# Antibody Fv variants against Acinetobacter TusB

The target is the sulfurtransferase complex subunit TusB from Acinetobacter.

Target sequence: MKSNQTLYLVQSTYAHTDAALNKLLQIHTMHDAIILMGDSVLFAEDQRLMHLENIYILENDAEILVSNLPTHIQCIHYAQFADLILNFTRSISLK

Starting Fv, with heavy (HC) and light (LC) chains each numbered sequentially: VH: QITLKESGPTLVKPTQTLTLTCTFSGFSLSTFGVKVSWIRQPPGKALEWLASINWNDHKNNNPSLKSRLTVTKDTSKNQVVLTMTNMDPVDTATYYCARSAPPEDSEPSLDIWGQGTLVTVSS VL: DIQMTQSPSSLSTSVGDRVTITCRASQDAYGVVAWYQQKPGKAPKLLIYAASNLASGVASRFSGSGSGTDFTFTISSLQPEDVATYFCQQKYKGILTFGQGTKLEIK

This is the structural model for those sequences.
Amino acid sequence: MKSNQTLYLVQSTYAHTDAALNKLLQIHTMHDAIILMGDSVLFAEDQRLMHLENIYILENDAEILVSNLPTHIQCIHYAQFADLILNFTRSISLK
Amino acid sequence: QITLKESGPTLVKPTQTLTLTCTFSGFSLSTFGVKVSWIRQPPGKALEWLASINWNDHKNNNPSLKSRLTVTKDTSKNQVVLTMTNMDPVDTATYYCARSAPPEDSEPSLDIWGQGTLVTVSS
Amino acid sequence: DIQMTQSPSSLSTSVGDRVTITCRASQDAYGVVAWYQQKPGKAPKLLIYAASNLASGVASRFSGSGSGTDFTFTISSLQPEDVATYFCQQKYKGILTFGQGTKLEIK
């Protein structure tokens, strides 16, 4: 049964990411994956993410961060992102 | 059907490096969301988490032991290896490996454990 | 720096009694707390995950509840085979933290 595994793409602007994370927490399950993209990576240290697993950031997007990533967030390059997508039957963009 | 088994030396001298292997069957570390963790328990004391490694080679180490621990995997052999440097008598403990996995499993939970191996650190 | 404070450290009670064990997290655990049973000489066994969900094959006399920082594990009617040490556990930023354990004995 793989139908309930979702990849969430958090692609919101900085101003909209608080609302996107609130929506994410309402619909996300423990078996889903999350990727923070663009300006949303500035929320990497947000407390709402600290108990979650399978959180990813692309290397190129991580370059805007001043501090090291929290230890539960994995920095990935584009080839790993392509492989990650193949593990999911659907994806949902949160903007 | 799912099993994990710890193997390695049972006696180590102070300052030596401990290498333990967790060999498992009935699941694969290539499966999305699967994680293997190492936990130890000194005789009569609490459980202490040491390190974890997941399906995507992401690693976490206990911060109080960070510089002493290395965890690696060989997915083709169904093995996870823990290396712990500069062993001391206080590190005498039973060492366990354990799994957490989707889709029915909850993250923070370790649903299947190995039987453990006692490692004594003594001169 | 995350701590799980478990109480009591030991408990002696009678078969058929209700047993309650508590864990307090040093900060909000977001309901991500597990409970384990460990019998002498054996590996721990998962009983409860995500604060209140019963693991597969676990007897219904075991239950868990709680939120925020305060979590409770209950055995509704103690059986002789429930003599064990019980541990709570949380996870924060990929770090697993166990309580110090509660040793349960029968009078």

Every structure and binding outcome described here is a computational prediction, not a measurement.

## 1. HC Pro103Thr

HC Pro103Thr is predicted to be beneficial and becomes the baseline. In CDR-H3, the proline rests against target His31, whereas threonine has no lasting partner. Nearby HC Glu107 gains contact with target Met30, so the benefit may be indirect, with the loop settling differently once a rigid proline is gone.

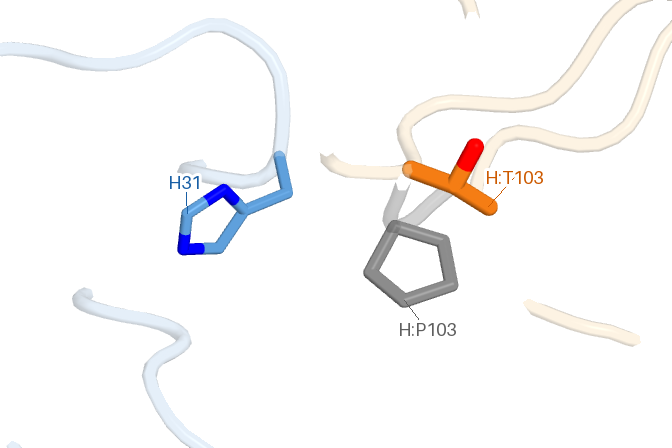
HC Pro103Thr beside target His31, with the old side chain gray, the new one orange and the target blue. Each close-up shows one of several predicted models, with close polar atoms joined by dashes; only those that persist from model to model count as bonds in the text.

## 2. HC Lys35Ser

HC Lys35Ser is expected to reduce affinity and is not kept. The CDR-H1 lysine forms a salt bridge with target Glu53. Serine makes no persistent contact, probably because it is too short to reach the carboxylate.

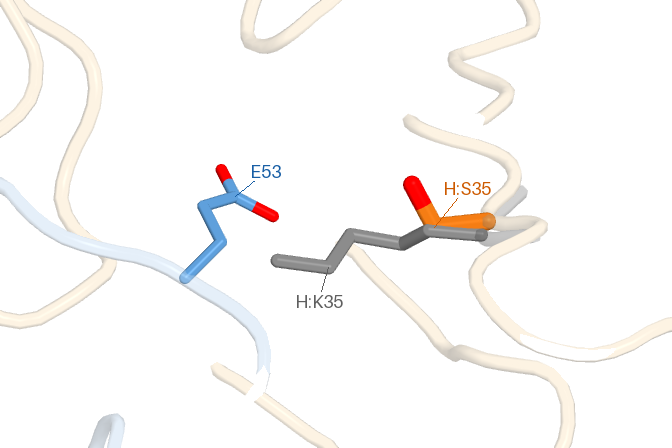
HC Lys35Ser with target Glu53.

## 3. HC Phe32Leu

The prediction for HC Phe32Leu is deleterious, so the baseline stands. This CDR-H1 phenylalanine lies against target Ala33, Asn54, Tyr56, Leu84 and Phe88. Leucine reaches only target Asn87 and Phe88, and HC Asn56 loses a hydrogen bond to target Gln74. The patch seems to suit a broad, flat ring better than a branched aliphatic group.

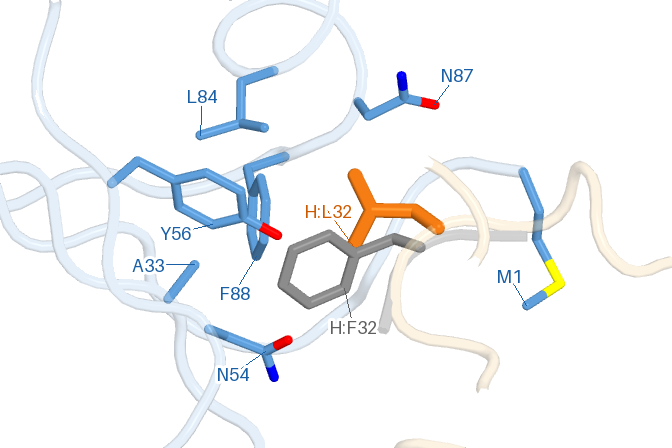
HC Phe32Leu among target Ala33, Asn54, Tyr56, Leu84, Asn87 and Phe88.

## 4. HC Asn56Glu + HC Pro102Thr

Together, HC Asn56Glu + HC Pro102Thr are expected to reduce affinity, and both are dropped. In CDR-H2, the asparagine hydrogen-bonds to target Gln74 and Gln80, which glutamate merely touches. In CDR-H3, threonine replaces proline's packing against target His31 with backbone hydrogen bonds to Gln5 and His31, plus a bond to target Asn54. HC Glu107 also leaves target Met30. The new bonds apparently fail to offset the losses, though neither substitution can be blamed alone.

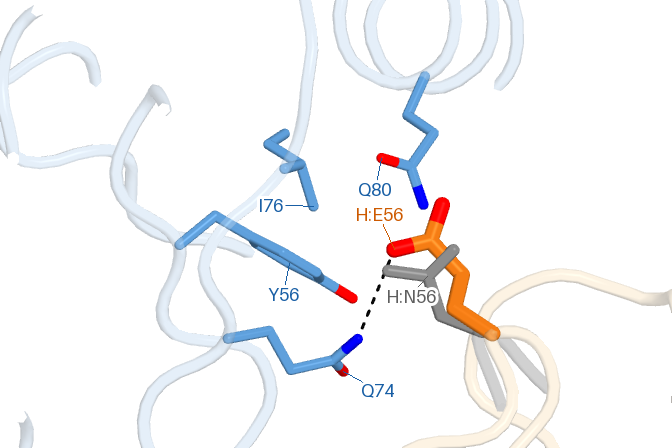
HC Asn56Glu with target Tyr56, Gln74, Ile76 and Gln80.

## 5. HC Pro108Tyr

HC Pro108Tyr is expected to enhance affinity greatly and is carried forward. Like proline, this CDR-H3 tyrosine sits against target Met30 and Glu53, but it adds hydrogen bonds to the Met30 backbone and target Asn54. HC Pro102 shifts from target His31 to Met30, HC Glu104 also meets Met30, and HC Asn56 gains a bond to target Tyr56. A ring that preserves packing while offering a hydroxyl to polar neighbors plausibly explains the gain.

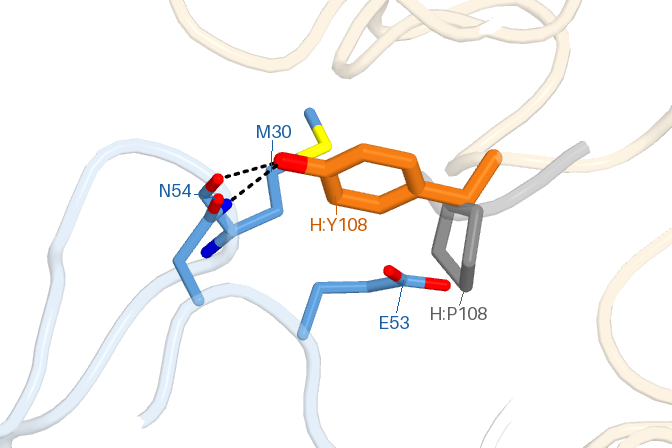
HC Pro108Tyr with target Met30, Glu53 and Asn54.

## 6. HC His58Lys + LC Ile95Leu

The mutant HC His58Lys + LC Ile95Leu is predicted to be beneficial, and both substitutions enter the baseline. In CDR-H2, lysine retains histidine's contact with target Gln74 and hydrogen bond to the Thr71 backbone, and also bonds to the Ile73 backbone. A flexible amine is well suited to exposed carbonyls. In CDR-L3, isoleucine and leucine alike only graze target Thr71.

Elsewhere, LC Lys93 gains a salt bridge to target Glu45 and LC Tyr30 meets target Gln47, while LC Ala29 loses a backbone bond to target His51. The share due to each substitution is unresolved.

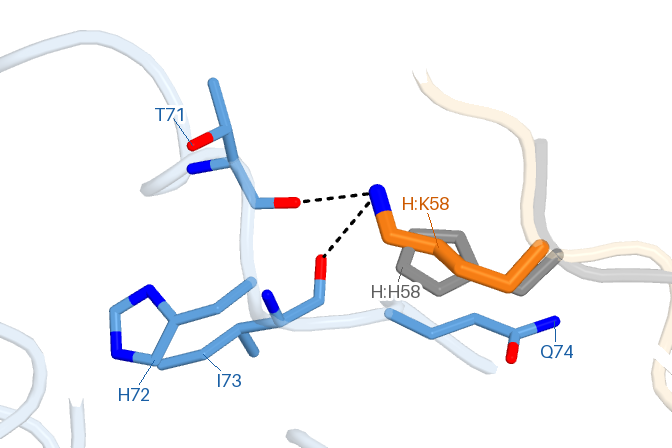
HC His58Lys alongside target Thr71, His72, Ile73 and Gln74.

## 7. HC Tyr108Met + LC Tyr30Thr

Reduced affinity is expected for HC Tyr108Met + LC Tyr30Thr, which is set aside. Methionine still covers target Met30 and Glu53 but lacks tyrosine's hydrogen bonds to Met30 and Asn54. In CDR-L1, threonine keeps target His51 and gives up Gln47. HC Asn56 also loses target Tyr56, and HC Lys58 loses target Ile73. The missing CDR-H3 hydroxyl is a plausible cause, although this pair does not isolate it.

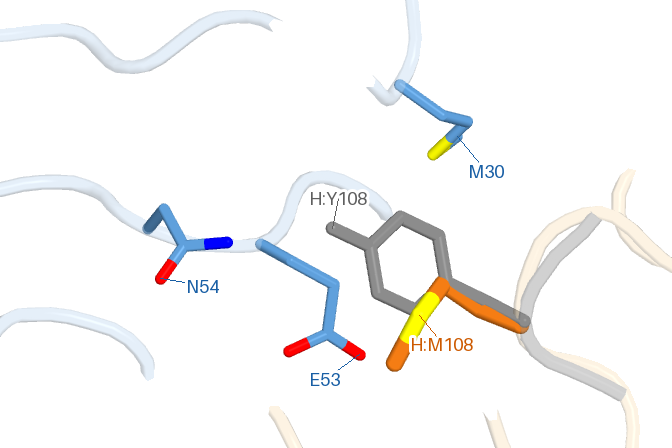
HC Tyr108Met with target Met30, Glu53 and Asn54.

## 8. HC Phe32Val

HC Phe32Val is predicted to be strongly deleterious and is discarded. In the current baseline, the ring contacts target His31, Asp32, Asn54 and Phe88. Valine touches only target Asn87 and Phe88, and HC Asn56 no longer packs against target Tyr56. As with leucine, a smaller hydrophobic group appears unable to span the site.

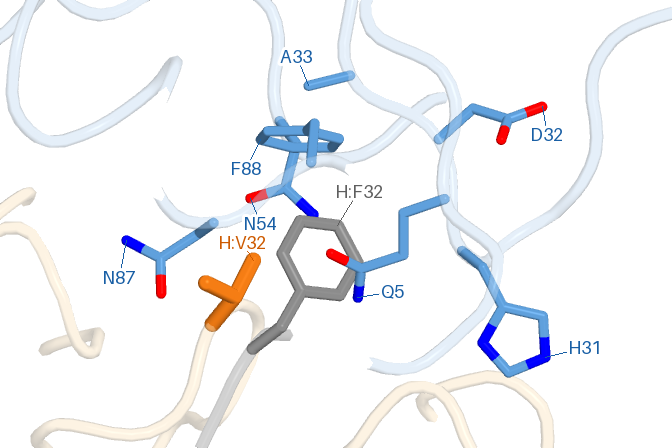
HC Phe32Val among target His31, Asp32, Asn54, Asn87 and Phe88.

## 9. HC Phe32Leu + HC Trp55Tyr

HC Phe32Leu + HC Trp55Tyr is expected to reduce affinity sharply, leaving the baseline unchanged. Leucine is again confined to target Asn87 and Phe88. The CDR-H2 tryptophan hydrogen-bonds to target Asn54 and lies against Leu84 and Asn87, whereas tyrosine only bonds to target Tyr56. HC Asn56 loses that residue as the loop's bonds to target Gln74 rearrange. Shrinking both aromatics probably strips too much packing from this patch.

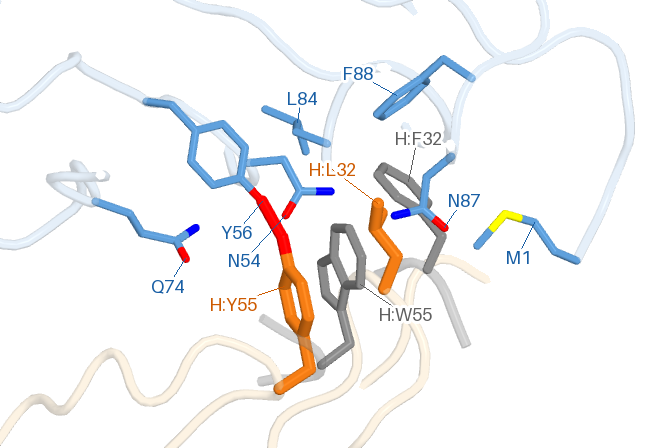
HC Phe32Leu + HC Trp55Tyr with target Asn54, Tyr56, Gln74, Leu84, Asn87 and Phe88.

## 10. HC Trp55Phe + HC Asn56Leu

A deleterious effect is predicted for HC Trp55Phe + HC Asn56Leu, so neither is retained. Phenylalanine keeps target Leu84 but loses Asn87 and the hydrogen bond to Asn54. Leucine contacts target Tyr56 and Leu84 and bonds through its backbone to Gln74 and Gln80, but lacks asparagine's bond to Tyr56. HC Lys58 also lets go of the target backbone. Added contacts, including more packing by HC Phe32, seem not to repay these polar losses.

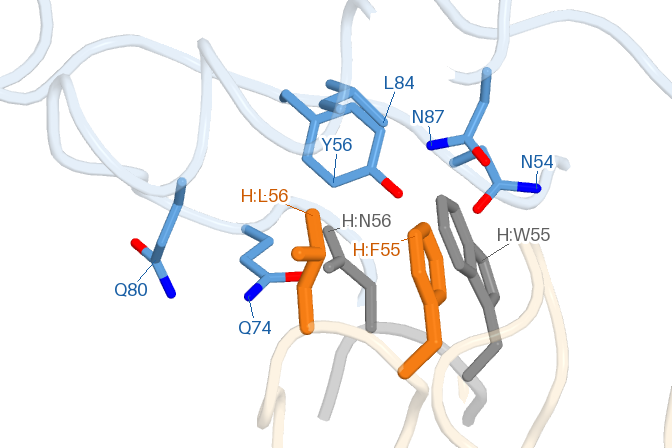
HC Trp55Phe + HC Asn56Leu with target Asn54, Tyr56, Gln74, Gln80, Leu84 and Asn87.

## 11. HC Phe32Gln + HC Asn56Gly

HC Phe32Gln + HC Asn56Gly is predicted to be highly deleterious and is not adopted. Of the ring's partners, glutamine keeps only target Phe88. Glycine gives up target Tyr56 and scarcely reaches Gln74, while HC Trp55 loses target Asn87. Both sites shed contacts, so both may contribute.

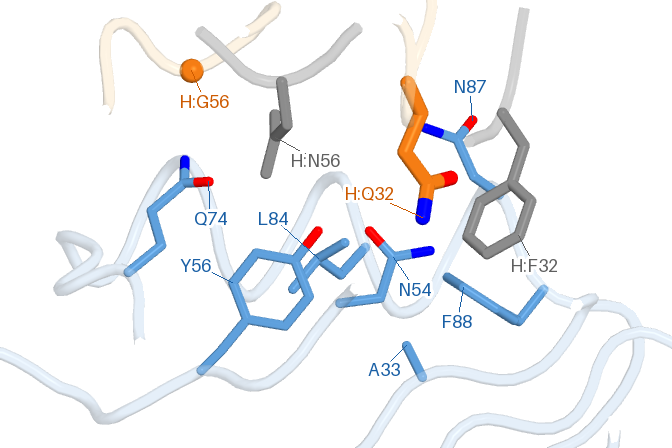
HC Phe32Gln + HC Asn56Gly with target Asn54, Tyr56, Gln74, Asn87 and Phe88.

## 12. HC Glu104Asp + LC Tyr30Gly

HC Glu104Asp + LC Tyr30Gly is predicted to be neutral, and the baseline stays. The shorter CDR-H3 acid remains against target Met30 but loses the hydrogen bond to His31. Glycine removes tyrosine's packing against target Gln47 and His51, leaving a faint touch on His51. These lost contacts appear to add little.

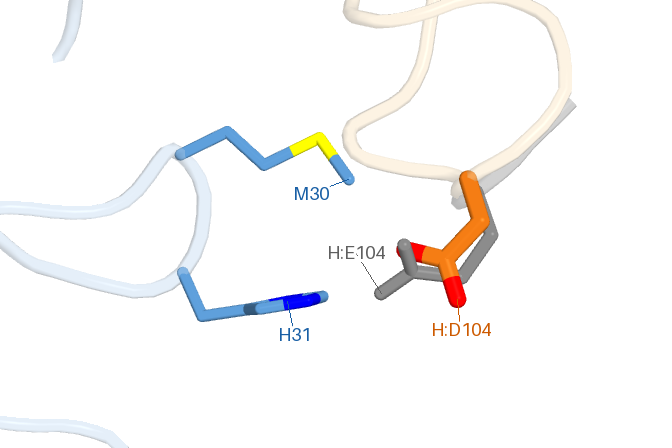
HC Glu104Asp beside target Met30 and His31.

## 13. HC Lys35Tyr

Little change in affinity is expected from HC Lys35Tyr, which is not carried forward. Tyrosine replaces the salt bridge to target Glu53 with a hydrogen bond and packing, while a hydrogen bond from HC Asn56 moves from target Tyr56 to Gln74. Read alongside the serine mutant, this suggests that reaching Glu53 matters more than carrying a positive charge.

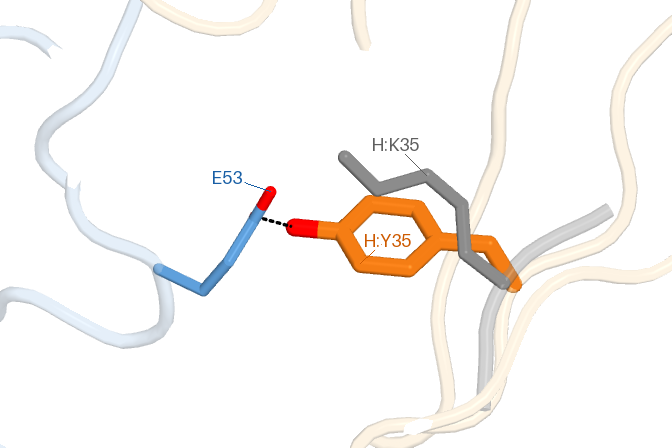
HC Lys35Tyr with target Glu53.

## 14. HC Asn54Leu

HC Asn54Leu is expected to reduce affinity severely and is dropped. Direct contacts do not explain this: the CDR-H2 asparagine only brushes target Asn54, and leucine only brushes target Gln74. Despite some gains elsewhere, HC Trp55 loses its packing against target Leu84 and Asn87, as does HC Asn56 against target Tyr56. The asparagine may therefore help position its loop neighbors.

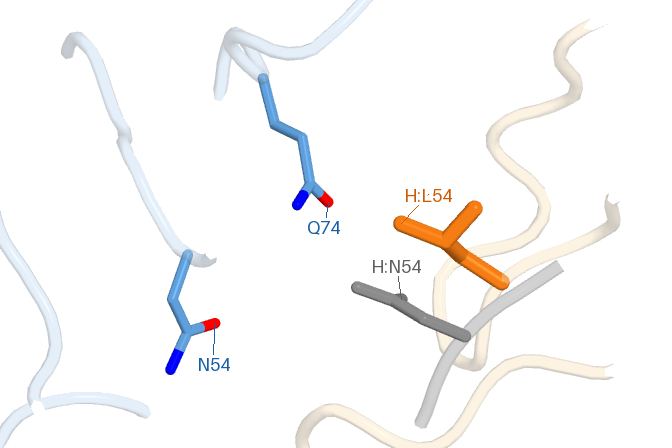
HC Asn54Leu with target Asn54 and Gln74.

## 15. LC Tyr30Gly

On its own, LC Tyr30Gly is predicted to be neutral, so the baseline keeps tyrosine. Ring contacts with target Gln47 and His51 disappear, but the backbones of LC Asp28, Ala29 and Gly30 now hydrogen-bond to His51. These bonds may compensate, although the earlier glycine mutant holds level without them.

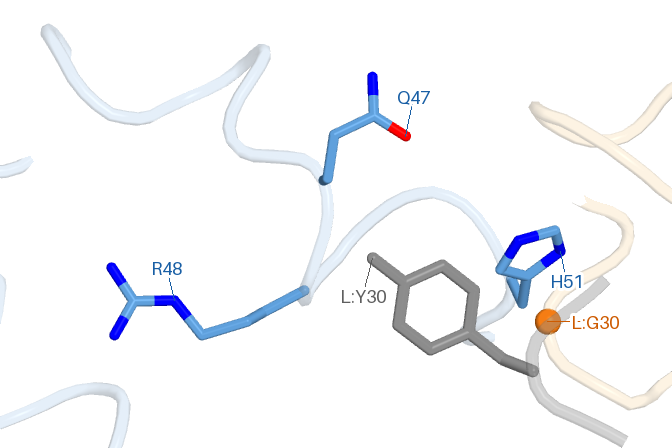
LC Tyr30Gly with target Gln47, Arg48 and His51.

## 16. HC Lys58Gln + LC Tyr92Met

HC Lys58Gln + LC Tyr92Met is expected to leave affinity about the same and is not kept. Glutamine stays against target Gln74 but loses the bonds to the Thr71 and Ile73 backbone. In CDR-L3, methionine keeps target Met50 and trades a hydrogen bond to Gln47 for contact with His51. LC Lys93 loses target Glu45 and His72. The contacts do not readily explain why these losses are tolerated.

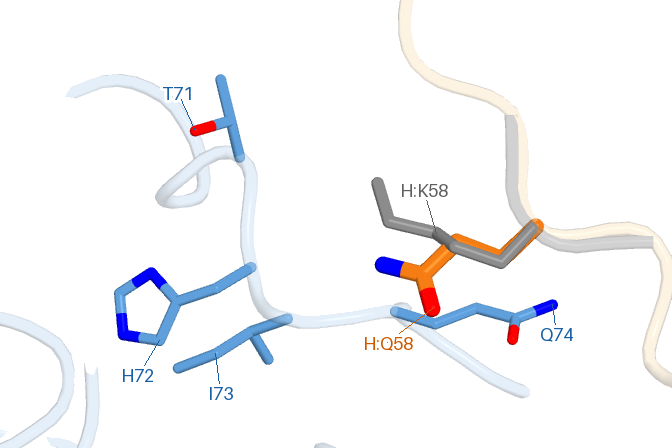
HC Lys58Gln alongside target Thr71, His72, Ile73 and Gln74.

## Final design

The best design is mutant 6, which carries HC His58Lys + HC Pro103Thr + HC Pro108Tyr + LC Ile95Leu relative to the start. Together these are expected to enhance affinity greatly, and the interface is modelled with confidence.

Final sequence: VH: QITLKESGPTLVKPTQTLTLTCTFSGFSLSTFGVKVSWIRQPPGKALEWLASINWNDKKNNNPSLKSRLTVTKDTSKNQVVLTMTNMDPVDTATYYCARSAPTEDSEYSLDIWGQGTLVTVSS VL: DIQMTQSPSSLSTSVGDRVTITCRASQDAYGVVAWYQQKPGKAPKLLIYAASNLASGVASRFSGSGSGTDFTFTISSLQPEDVATYFCQQKYKGLLTFGQGTKLEIK

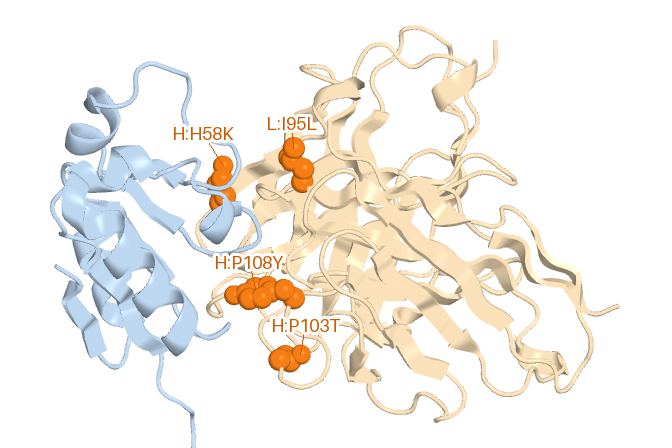
The final complex, with the target pale blue, the Fv pale orange and side chains that differ from the start as orange spheres.

## What TusB wants from a binder

The predictions favor large heavy-chain aromatics supported by hydrogen bonds. HC Tyr108 combines packing against target Met30 and Glu53 with bonds to target Met30 and Asn54. HC Phe32 spans the surface between target Asn54 and Phe88. HC Trp55, against target Leu84 and Asn87, and HC Asn56, by target Tyr56 and Gln74, also appear preferred, though the evidence comes only from paired substitutions.

HC position 35 favors a side chain long and polar enough to engage target Glu53, either lysine or tyrosine. Away from firm contact, threonine is favored over proline at HC 103, and asparagine over leucine at HC 54. LC 30 tolerates glycine, while HC 58, HC 104 and LC 92 accept the changes made in the neutral pairs.

The changes to avoid, on these predictions, are shrinking HC Phe32, shortening HC Lys35 to serine, and replacing the hydrogen-bonding side chains at HC 54 to 56 or HC 108 with purely hydrophobic ones.